Q: The target is the bacterial protein GrpE.

Target sequence: MQPQKKQDDGKSKKQPEDSKCQQELSAVTKELERLKEMAGRAQADLQNAKGRMEKEVQELRAYAVEGMVRRLLPTADNFQRAFAHLPEELKNHDWVKGLQAMEQAFIKELSDVGLQQIASLGKPVNPAYHEVLQAGPGEKDVITEVFEEGYLLREKVLRPAKVKVGDGTENAH

Starting binder sequence: MSEEKKEELIEILMEILMDLEEGYEISREIFEEYKKDGPDDDDDDDDIIYILYSIFKHMIPSLIILIKELEKL

Folding the sequences together gives this model.
């Protein structure tokens, strides 16, 4: 004797709980997808912010390096002043060799940072690199004397060279 | 050797020393702060700041020796 299965509308007993469970599952699924989208945007925003910060740090570092190198240009000038003021008794002394080695190491270390002296003596004057203070005998617009050395840092002119140029009058031969 | 020319040379070298000491102070603070908060040990990205720090660190004692030797001449 088999129990008869009632022919209810299958909606009346299971539909409220099944429909509520499906609605809750659908709502949780939509919320999950919304949170994933929000997390994805937040992650992208973080990466963009990180990229901007890294670029700004790089720019600040380059600015700090330039500032430090500018502070050392007087040192380069004072080495040249020291050699110009050497007493005659010292010009061949071993002490001068020590000073020369120190200057050479200083300039080399700055060269490794990207500092370059502007090539001036015997060159045509270029207003981007040179500041003309005087003119005198010599080939017109060719540099005949350097009063103050100029410098580049990674292709940027930190300081033009201060120079004397020829005025086109003939030098004695 | 003329004491006047020797004194003038010493003054120029003292100017160099003062400039180097100031640069050492600034670069040391930058270098130490960067190492503390910067990239990890295998990052070699601040060779430039290290070079500048190394210039000041090594040249100052050498210049002091040269000045002292000059005073004796």
């Amino acid at each position: 004797m088999q129990p008869q299965k009632k022919q209810d509308d299958g909606k009346s007993k299971k539909q409220p709980e099944d429909s509520k469970c499906q609605q809750e599952l659908s709502a949780v699924t939509k919320e999950l997808e919304r949170l994933k989208e929000m997390a994805g945007r937040a992650q992208a925003d973080l990466q963009n912010a990180k990229g901007r910060m890294e670029k700004e740090v790089q720019e600040l570092r380059a600015y700090a390096v330039e500032g430090m190198v500018r502070r050392l240009l007087p040192t380069a000038d004072n080495f040249q002043r020291a050699f110009a003021h050497l007493p005659e008794e010292l010009k061949n002394h071993d002490w001068v060799k020590g000073l020369q080695a120190m200057e050479q190491a200083f300039i080399k270390e700055l060269s490794d940072v990207g500092l370059q002296q502007i090539a001036s003596l015997g060159k045509p004057v270029n207003p981007a690199y040179h500041e003309v203070l005087q003119a005198g005998p010599g080939e017109k617009d060719v540099i005949t004397e350097v009063f103050e050395e100029g410098y580049l840092l990674r292709e940027k002119v930190l300081r033009p060279a201060k120079v004397k140029v020829g005025d086109g009058t003939e030098n004695a031969h | 050797m003329s004491e006047e020319k020797k004194e003038e040379l010493i003054e120029i070298l003292m100017e160099i020393l003062m400039d180097l000491e100031e640069g050492y102070e600034i670069s040391r603070e930058i270098f130490e702060e960067y190492k503390k908060d910067g990239p990890d040990d295998d990052d070699d990205d601040d060779d430039i700041i290290y070079i500048l720090y190394s210039i000041f660190k090594h040249m100052i004692p050498s210049l002091i020796i040269l000045i002292k030797e000059l005073e004796k001449l």

A: None of these binders has been made or tested, so all structures and outcomes are predictions.

Q: With the starting binder as the baseline, what does F56L in its second helix do?

A: Predicted affinity is about the same, so the baseline stays. Leucine rests against target L72 just as phenylalanine does, while nearby contacts shift. This suggests that the contact does not require an aromatic ring.

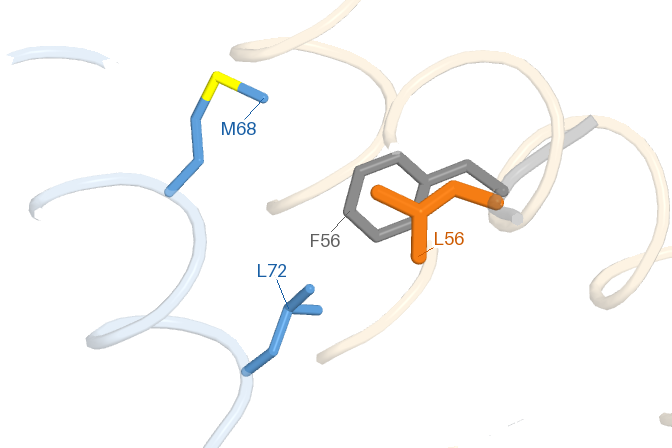
F56L beside target M68 and L72, with the old side chain in gray, the new one in orange and target residues in blue. These views use one predicted model apiece and draw its polar contacts as dashes; the description keeps to bonds found in a majority of the models.

Q: What about E15D, in the first helix?

A: It is computed to be neutral and is not kept. Aspartate is one carbon shorter than glutamate but still forms the salt bridge to target R81, so either acid appears able to reach it.

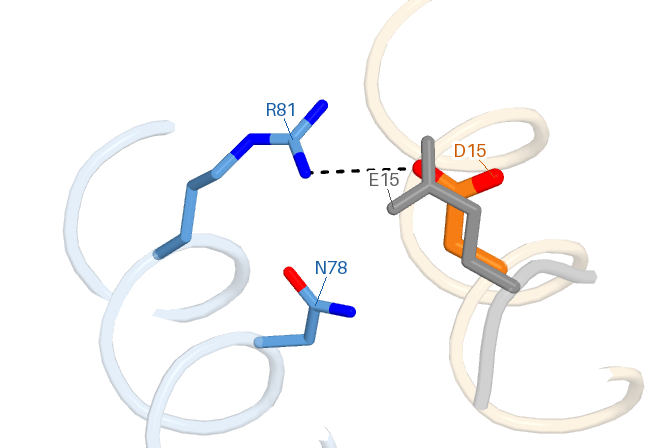
E15D with target N78 and R81.

Q: How does K5W/E22Q fare?

A: This pair is expected to reduce affinity. In the first helix, tryptophan keeps the lysine's contact with target P87 and adds L90 in the same loop. Glutamine, however, only grazes target R71, where glutamate makes a salt bridge. The lost charge pairing is a plausible cause, though the two effects cannot be separated.

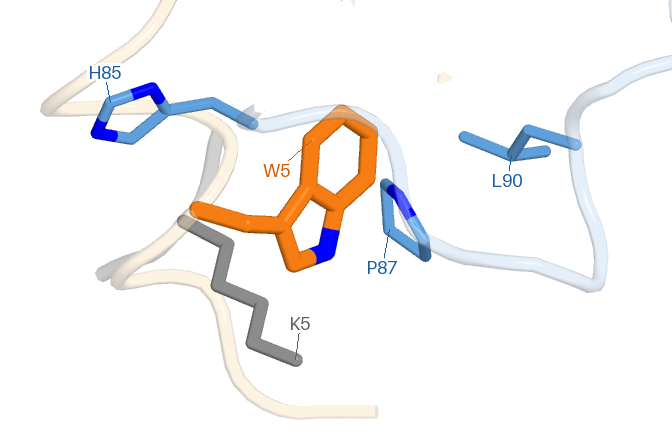
K5W with target H85, P87 and L90.

Q: And L13N/E15V, also in the first helix?

A: That design is computed to be unfavorable. Binder L13 lies against target W95, whereas the polar asparagine makes little contact with it. Valine at binder position 15 loses the salt bridge to target R81 that both acids make. Either loss could account for the result.

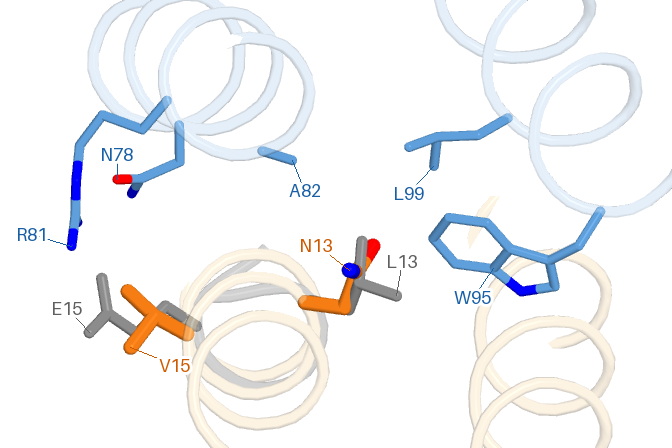
L13N/E15V with target N78, R81, A82, W95 and L99.

Q: What happens with I48K, in the second helix?

A: It is expected to enhance affinity, and this design becomes the baseline. Like isoleucine, lysine lies against target V65 and V113, presumably through the hydrocarbon part of its side chain. It also brings a positive charge near target R154, which would ordinarily be repulsive. The contacts do not explain the gain.

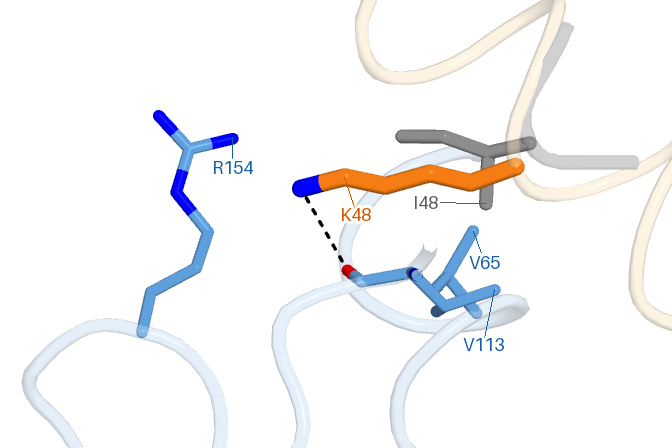
I48K with target V65, V113 and R154.

Q: What does S62Q/E69Q do on that baseline?

A: The pair is computed to be favorable, and both replacements are carried forward. These second-helix positions sit at the fringe of the interface: before and after, binder position 62 only brushes target M102, and position 69 only brushes target W95. No new contact accounts for the improvement, and neither replacement can be credited alone.

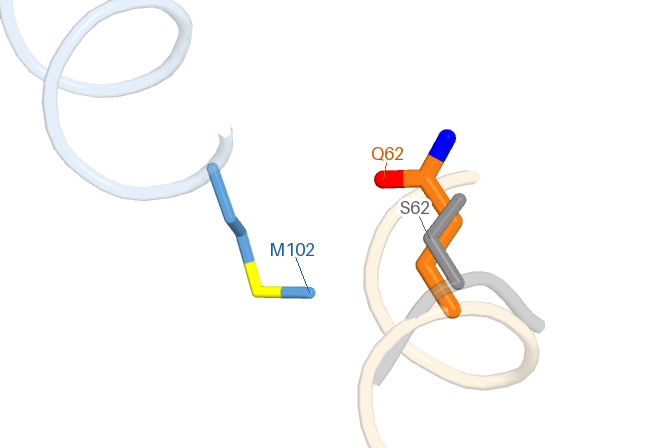
S62Q with target M102.

Q: How about I26K, in the first helix?

A: No real change in affinity is expected, so I26 stays. Both side chains lie against target R71. Lysine places a like charge beside that arginine, but the arrangement seems to be tolerated.

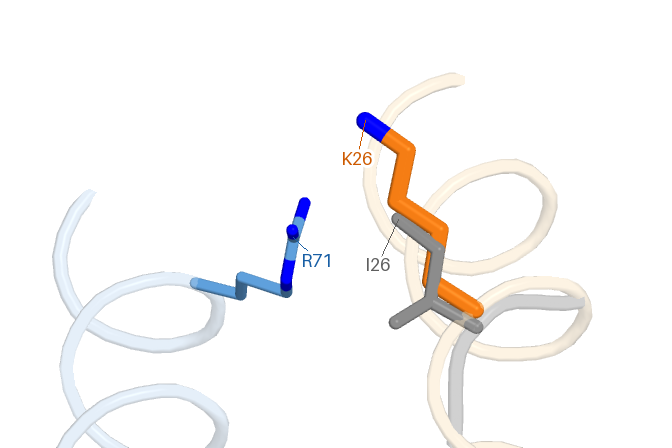
I26K with target R71.

Q: What is the prediction for D19E/I55V?

A: It is expected to hurt. In the first helix, the longer glutamate turns a marginal contact into hydrogen bonds with target T75 and N78. In the second, isoleucine contacts target L72, F106, E109 and L110, while the smaller valine retains only E109. The lost hydrophobic packing may outweigh the new polar bonds.

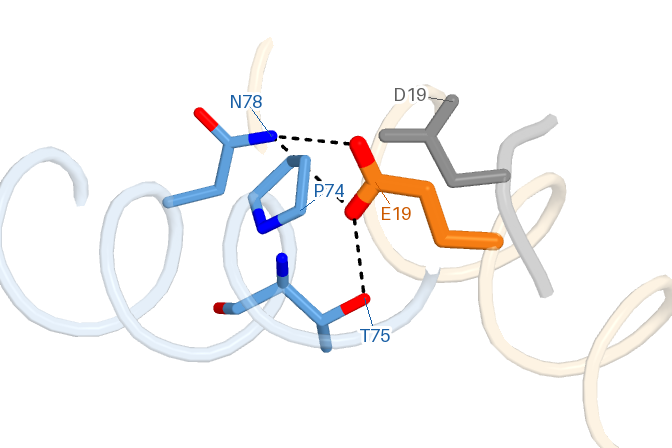
D19E with target P74, T75 and N78.

Q: And for S2P/L52F?

A: This design is computed to be strongly unfavorable. Binder position 2, in the opening loop, hardly meets target E89 either way. In the second helix, L52 sits among target V65, M68, V69 and V113. Phenylalanine keeps these and adds target L72, but binder Y34 loses its contacts with target L60 and A64. The larger ring may shift how the binder sits, although proline could also contribute.

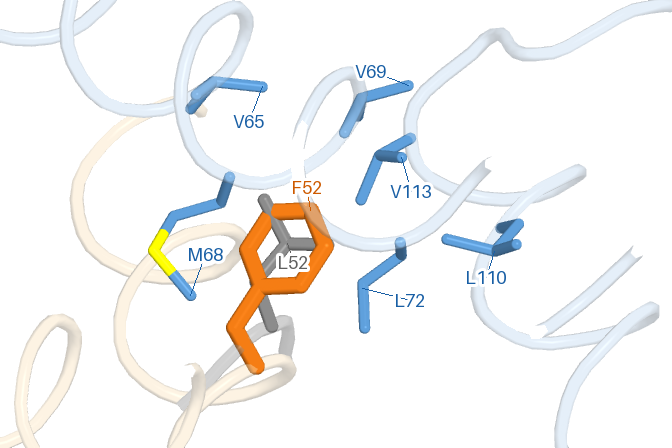
L52F with target V65, M68, V69, L72, L110 and V113.

Q: What comes of I12V/L20A, in the first helix?

A: Together they are expected to reduce affinity sharply. Binder I12 spans target N78, R81, A82 and H85, and valine no longer reaches H85. Binder L20 lightly touches target L72 and T75, while alanine has no lasting contact. Both replacements remove hydrophobic bulk, which may loosen the interface or the binder's own core.

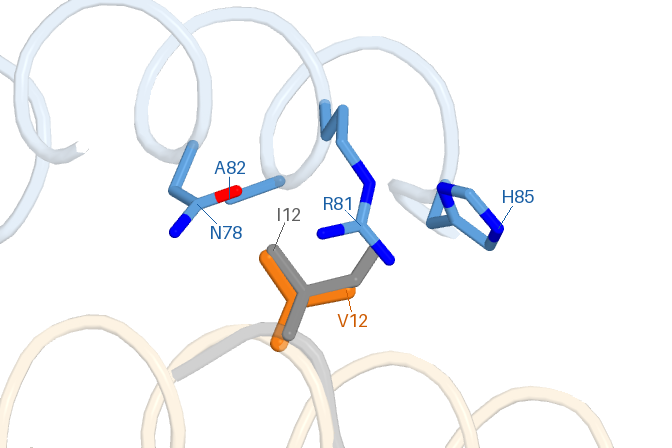
I12V with target N78, R81, A82 and H85.

Q: How does D45N/L66K, in the second helix, compare?

A: It is expected to help, and both replacements join the baseline. Asparagine gives up a salt bridge to target R154 but keeps contact with target R61 and A62 and adds V65. Lysine preserves leucine's contacts with target W95, L99 and M102, loses G98, and adds a hydrogen bond to the backbone of W95. A long hydrocarbon chain with a polar tip may suit that spot, but the gain belongs to the pair.

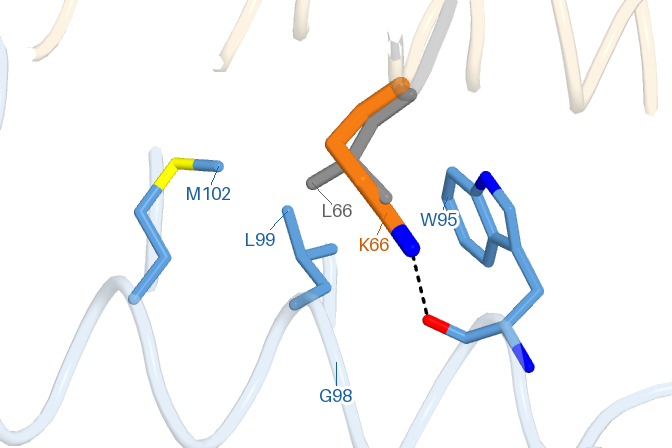
L66K with target W95, G98, L99 and M102.

Q: From there, what does K48F/M59F do in the same helix?

A: The combination is computed to be unfavorable. Phenylalanine at binder position 48 keeps target V65 and V113 and rests on target R154 without lysine's like charge. At binder position 59, methionine reaches target F79, M102 and F106, whereas the ring trades F79 for A105. Flexible methionine may fit this patch better, though either replacement could be responsible.

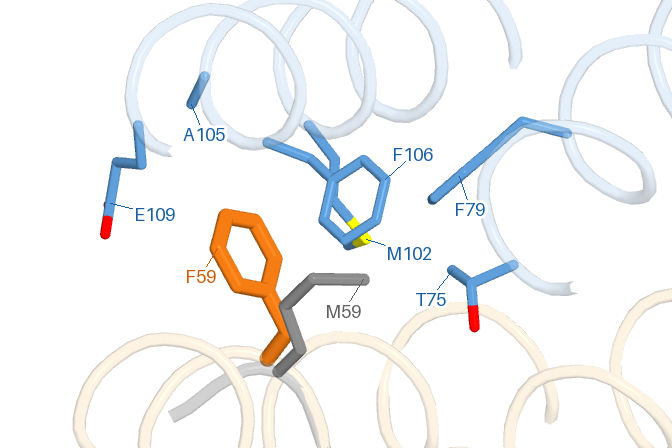
M59F with target T75, F79, M102, A105, F106 and E109.

Q: What about E8V/I16M, in the first helix?

A: Predicted affinity hardly moves, and the baseline stands. Valine makes fuller contact with target H85 than glutamate does. Methionine keeps isoleucine's contacts with target N78 and F79 but loses T75. These differences may be minor or may cancel.

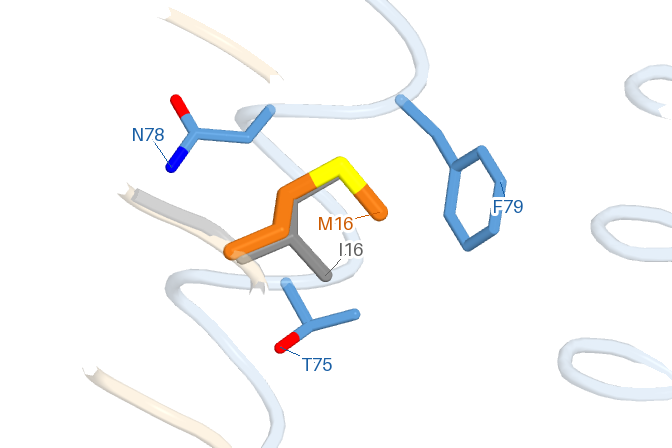
I16M with target T75, N78 and F79.

Q: And S2N by itself?

A: It is computed to be neutral and is not adopted. This loop position goes from a glancing contact with target E89 to a hydrogen bond through its own backbone. Such a bond near the chain's end may add little because water competes for it.

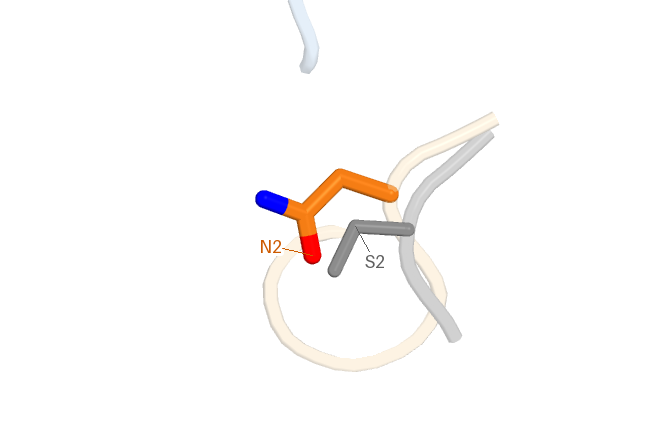
S2N, with no target residue near enough to be drawn.

Q: How does I16V/D19E turn out?

A: Those replacements are expected to reduce affinity. Valine keeps target N78 but loses T75 and F79, while glutamate gains contact with target P74 and a hydrogen bond to N78. Since the neutral design with methionine at position 16 retains target F79, losing that contact may matter. However, both designs containing D19E fare worse, so it could carry a cost of its own.

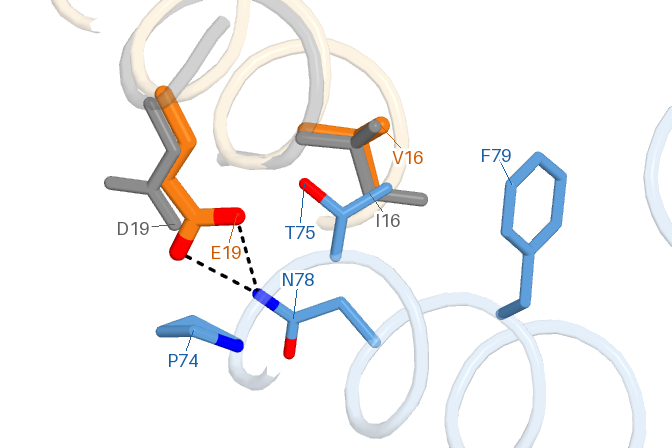
I16V/D19E with target P74, T75, N78 and F79.

Q: What does Y34V do, late in the first helix?

A: It is expected neither to help nor to hurt, so tyrosine stays. Tyrosine covers target L60, R61 and A64, and valine only R61. Meanwhile binder I30 picks up target A64, and binder D37 forms a salt bridge with target R61, which may compensate.

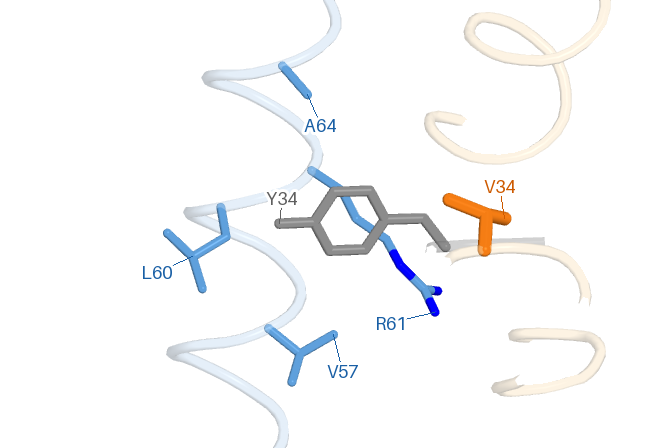
Y34V with target V57, L60, R61 and A64.

Q: What is the outcome for E8N/L52W?

A: It is computed to be highly unfavorable. In the baseline, binder E8 only skims target H85, while L52 is surrounded by hydrophobic target residues. The new design has no reliable modelled placement, so its contacts cannot be read. Together with the design containing L52F, it suggests that position 52 has little room for a ring, though neither replacement appears alone.

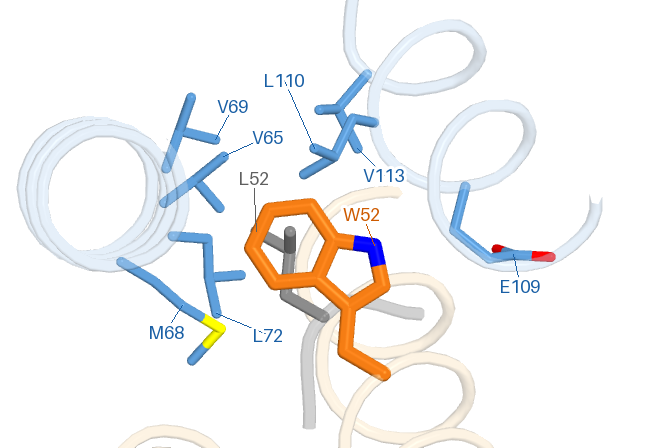
L52W with target V65, M68, V69, L72, E109, L110 and V113.

Q: And E8V/L63A?

A: Affinity is expected to stay about level, and neither replacement is kept. Valine again settles against target H85. In the second helix, position 63 has only slight contact with target M102 as leucine or alanine, which may be why the smaller residue is tolerated.

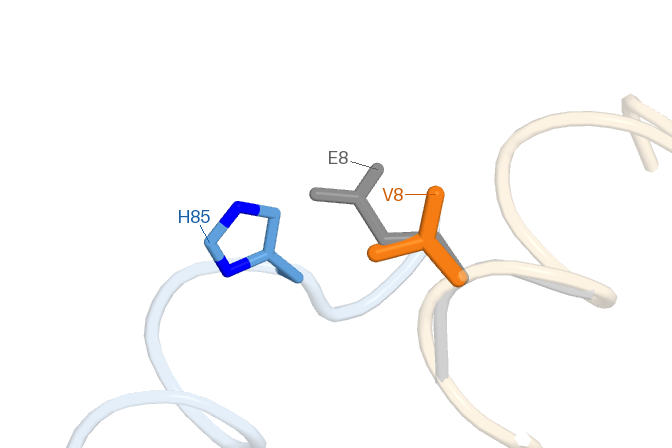
E8V with target H85.

Q: Which design comes out best overall?

A: The one carrying D45N/I48K/S62Q/L66K/E69Q. It is computed to be far more favorable than the starting binder, and its interface is predicted with confidence.

Its sequence: MSEEKKEELIEILMEILMDLEEGYEISREIFEEYKKDGPDDDDDNDDKIYILYSIFKHMIPQLIIKIKQLEKL

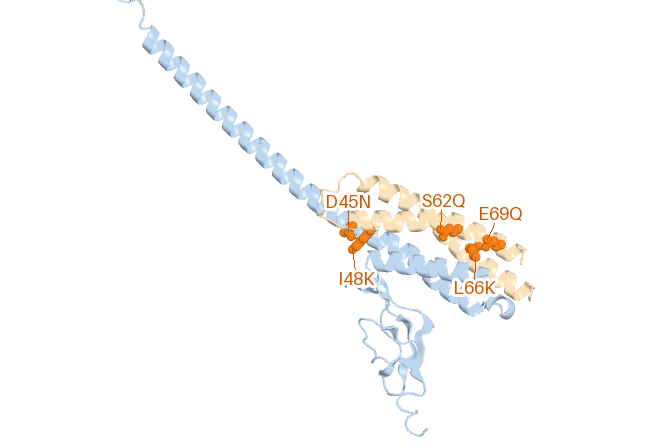
The whole final complex, with the target in pale blue, the binder in pale orange and side chains that differ from the start as orange spheres.

Q: What does this target want from a binder?

A: The predictions favor two helices with a largely hydrophobic face. On the first, binder L9 and L13 meet target W95, I12 reaches target A82 and H85, and I16 reaches target F79. Either acid at position 15 pairs with target R81. On the second, they favor leucine at 52 against target V65, M68, V69 and V113, isoleucine at 55 against target L72 and F106, and methionine at 59 against target F79, M102 and F106.

Around that core, they favor lysine at binder position 48, N45 together with K66, and Q62 together with Q69. Binder positions 26, 34 and 56 tolerate the replacements tried.

They disfavor aromatic rings at binder position 52, paired phenylalanines at 48 and 59, smaller side chains at 12, 16, 20 or 55, asparagine at 13, and removing the acids at 15 or 22. Each of these cautions comes from a design with two replacements, so the blame on any single position is an inference.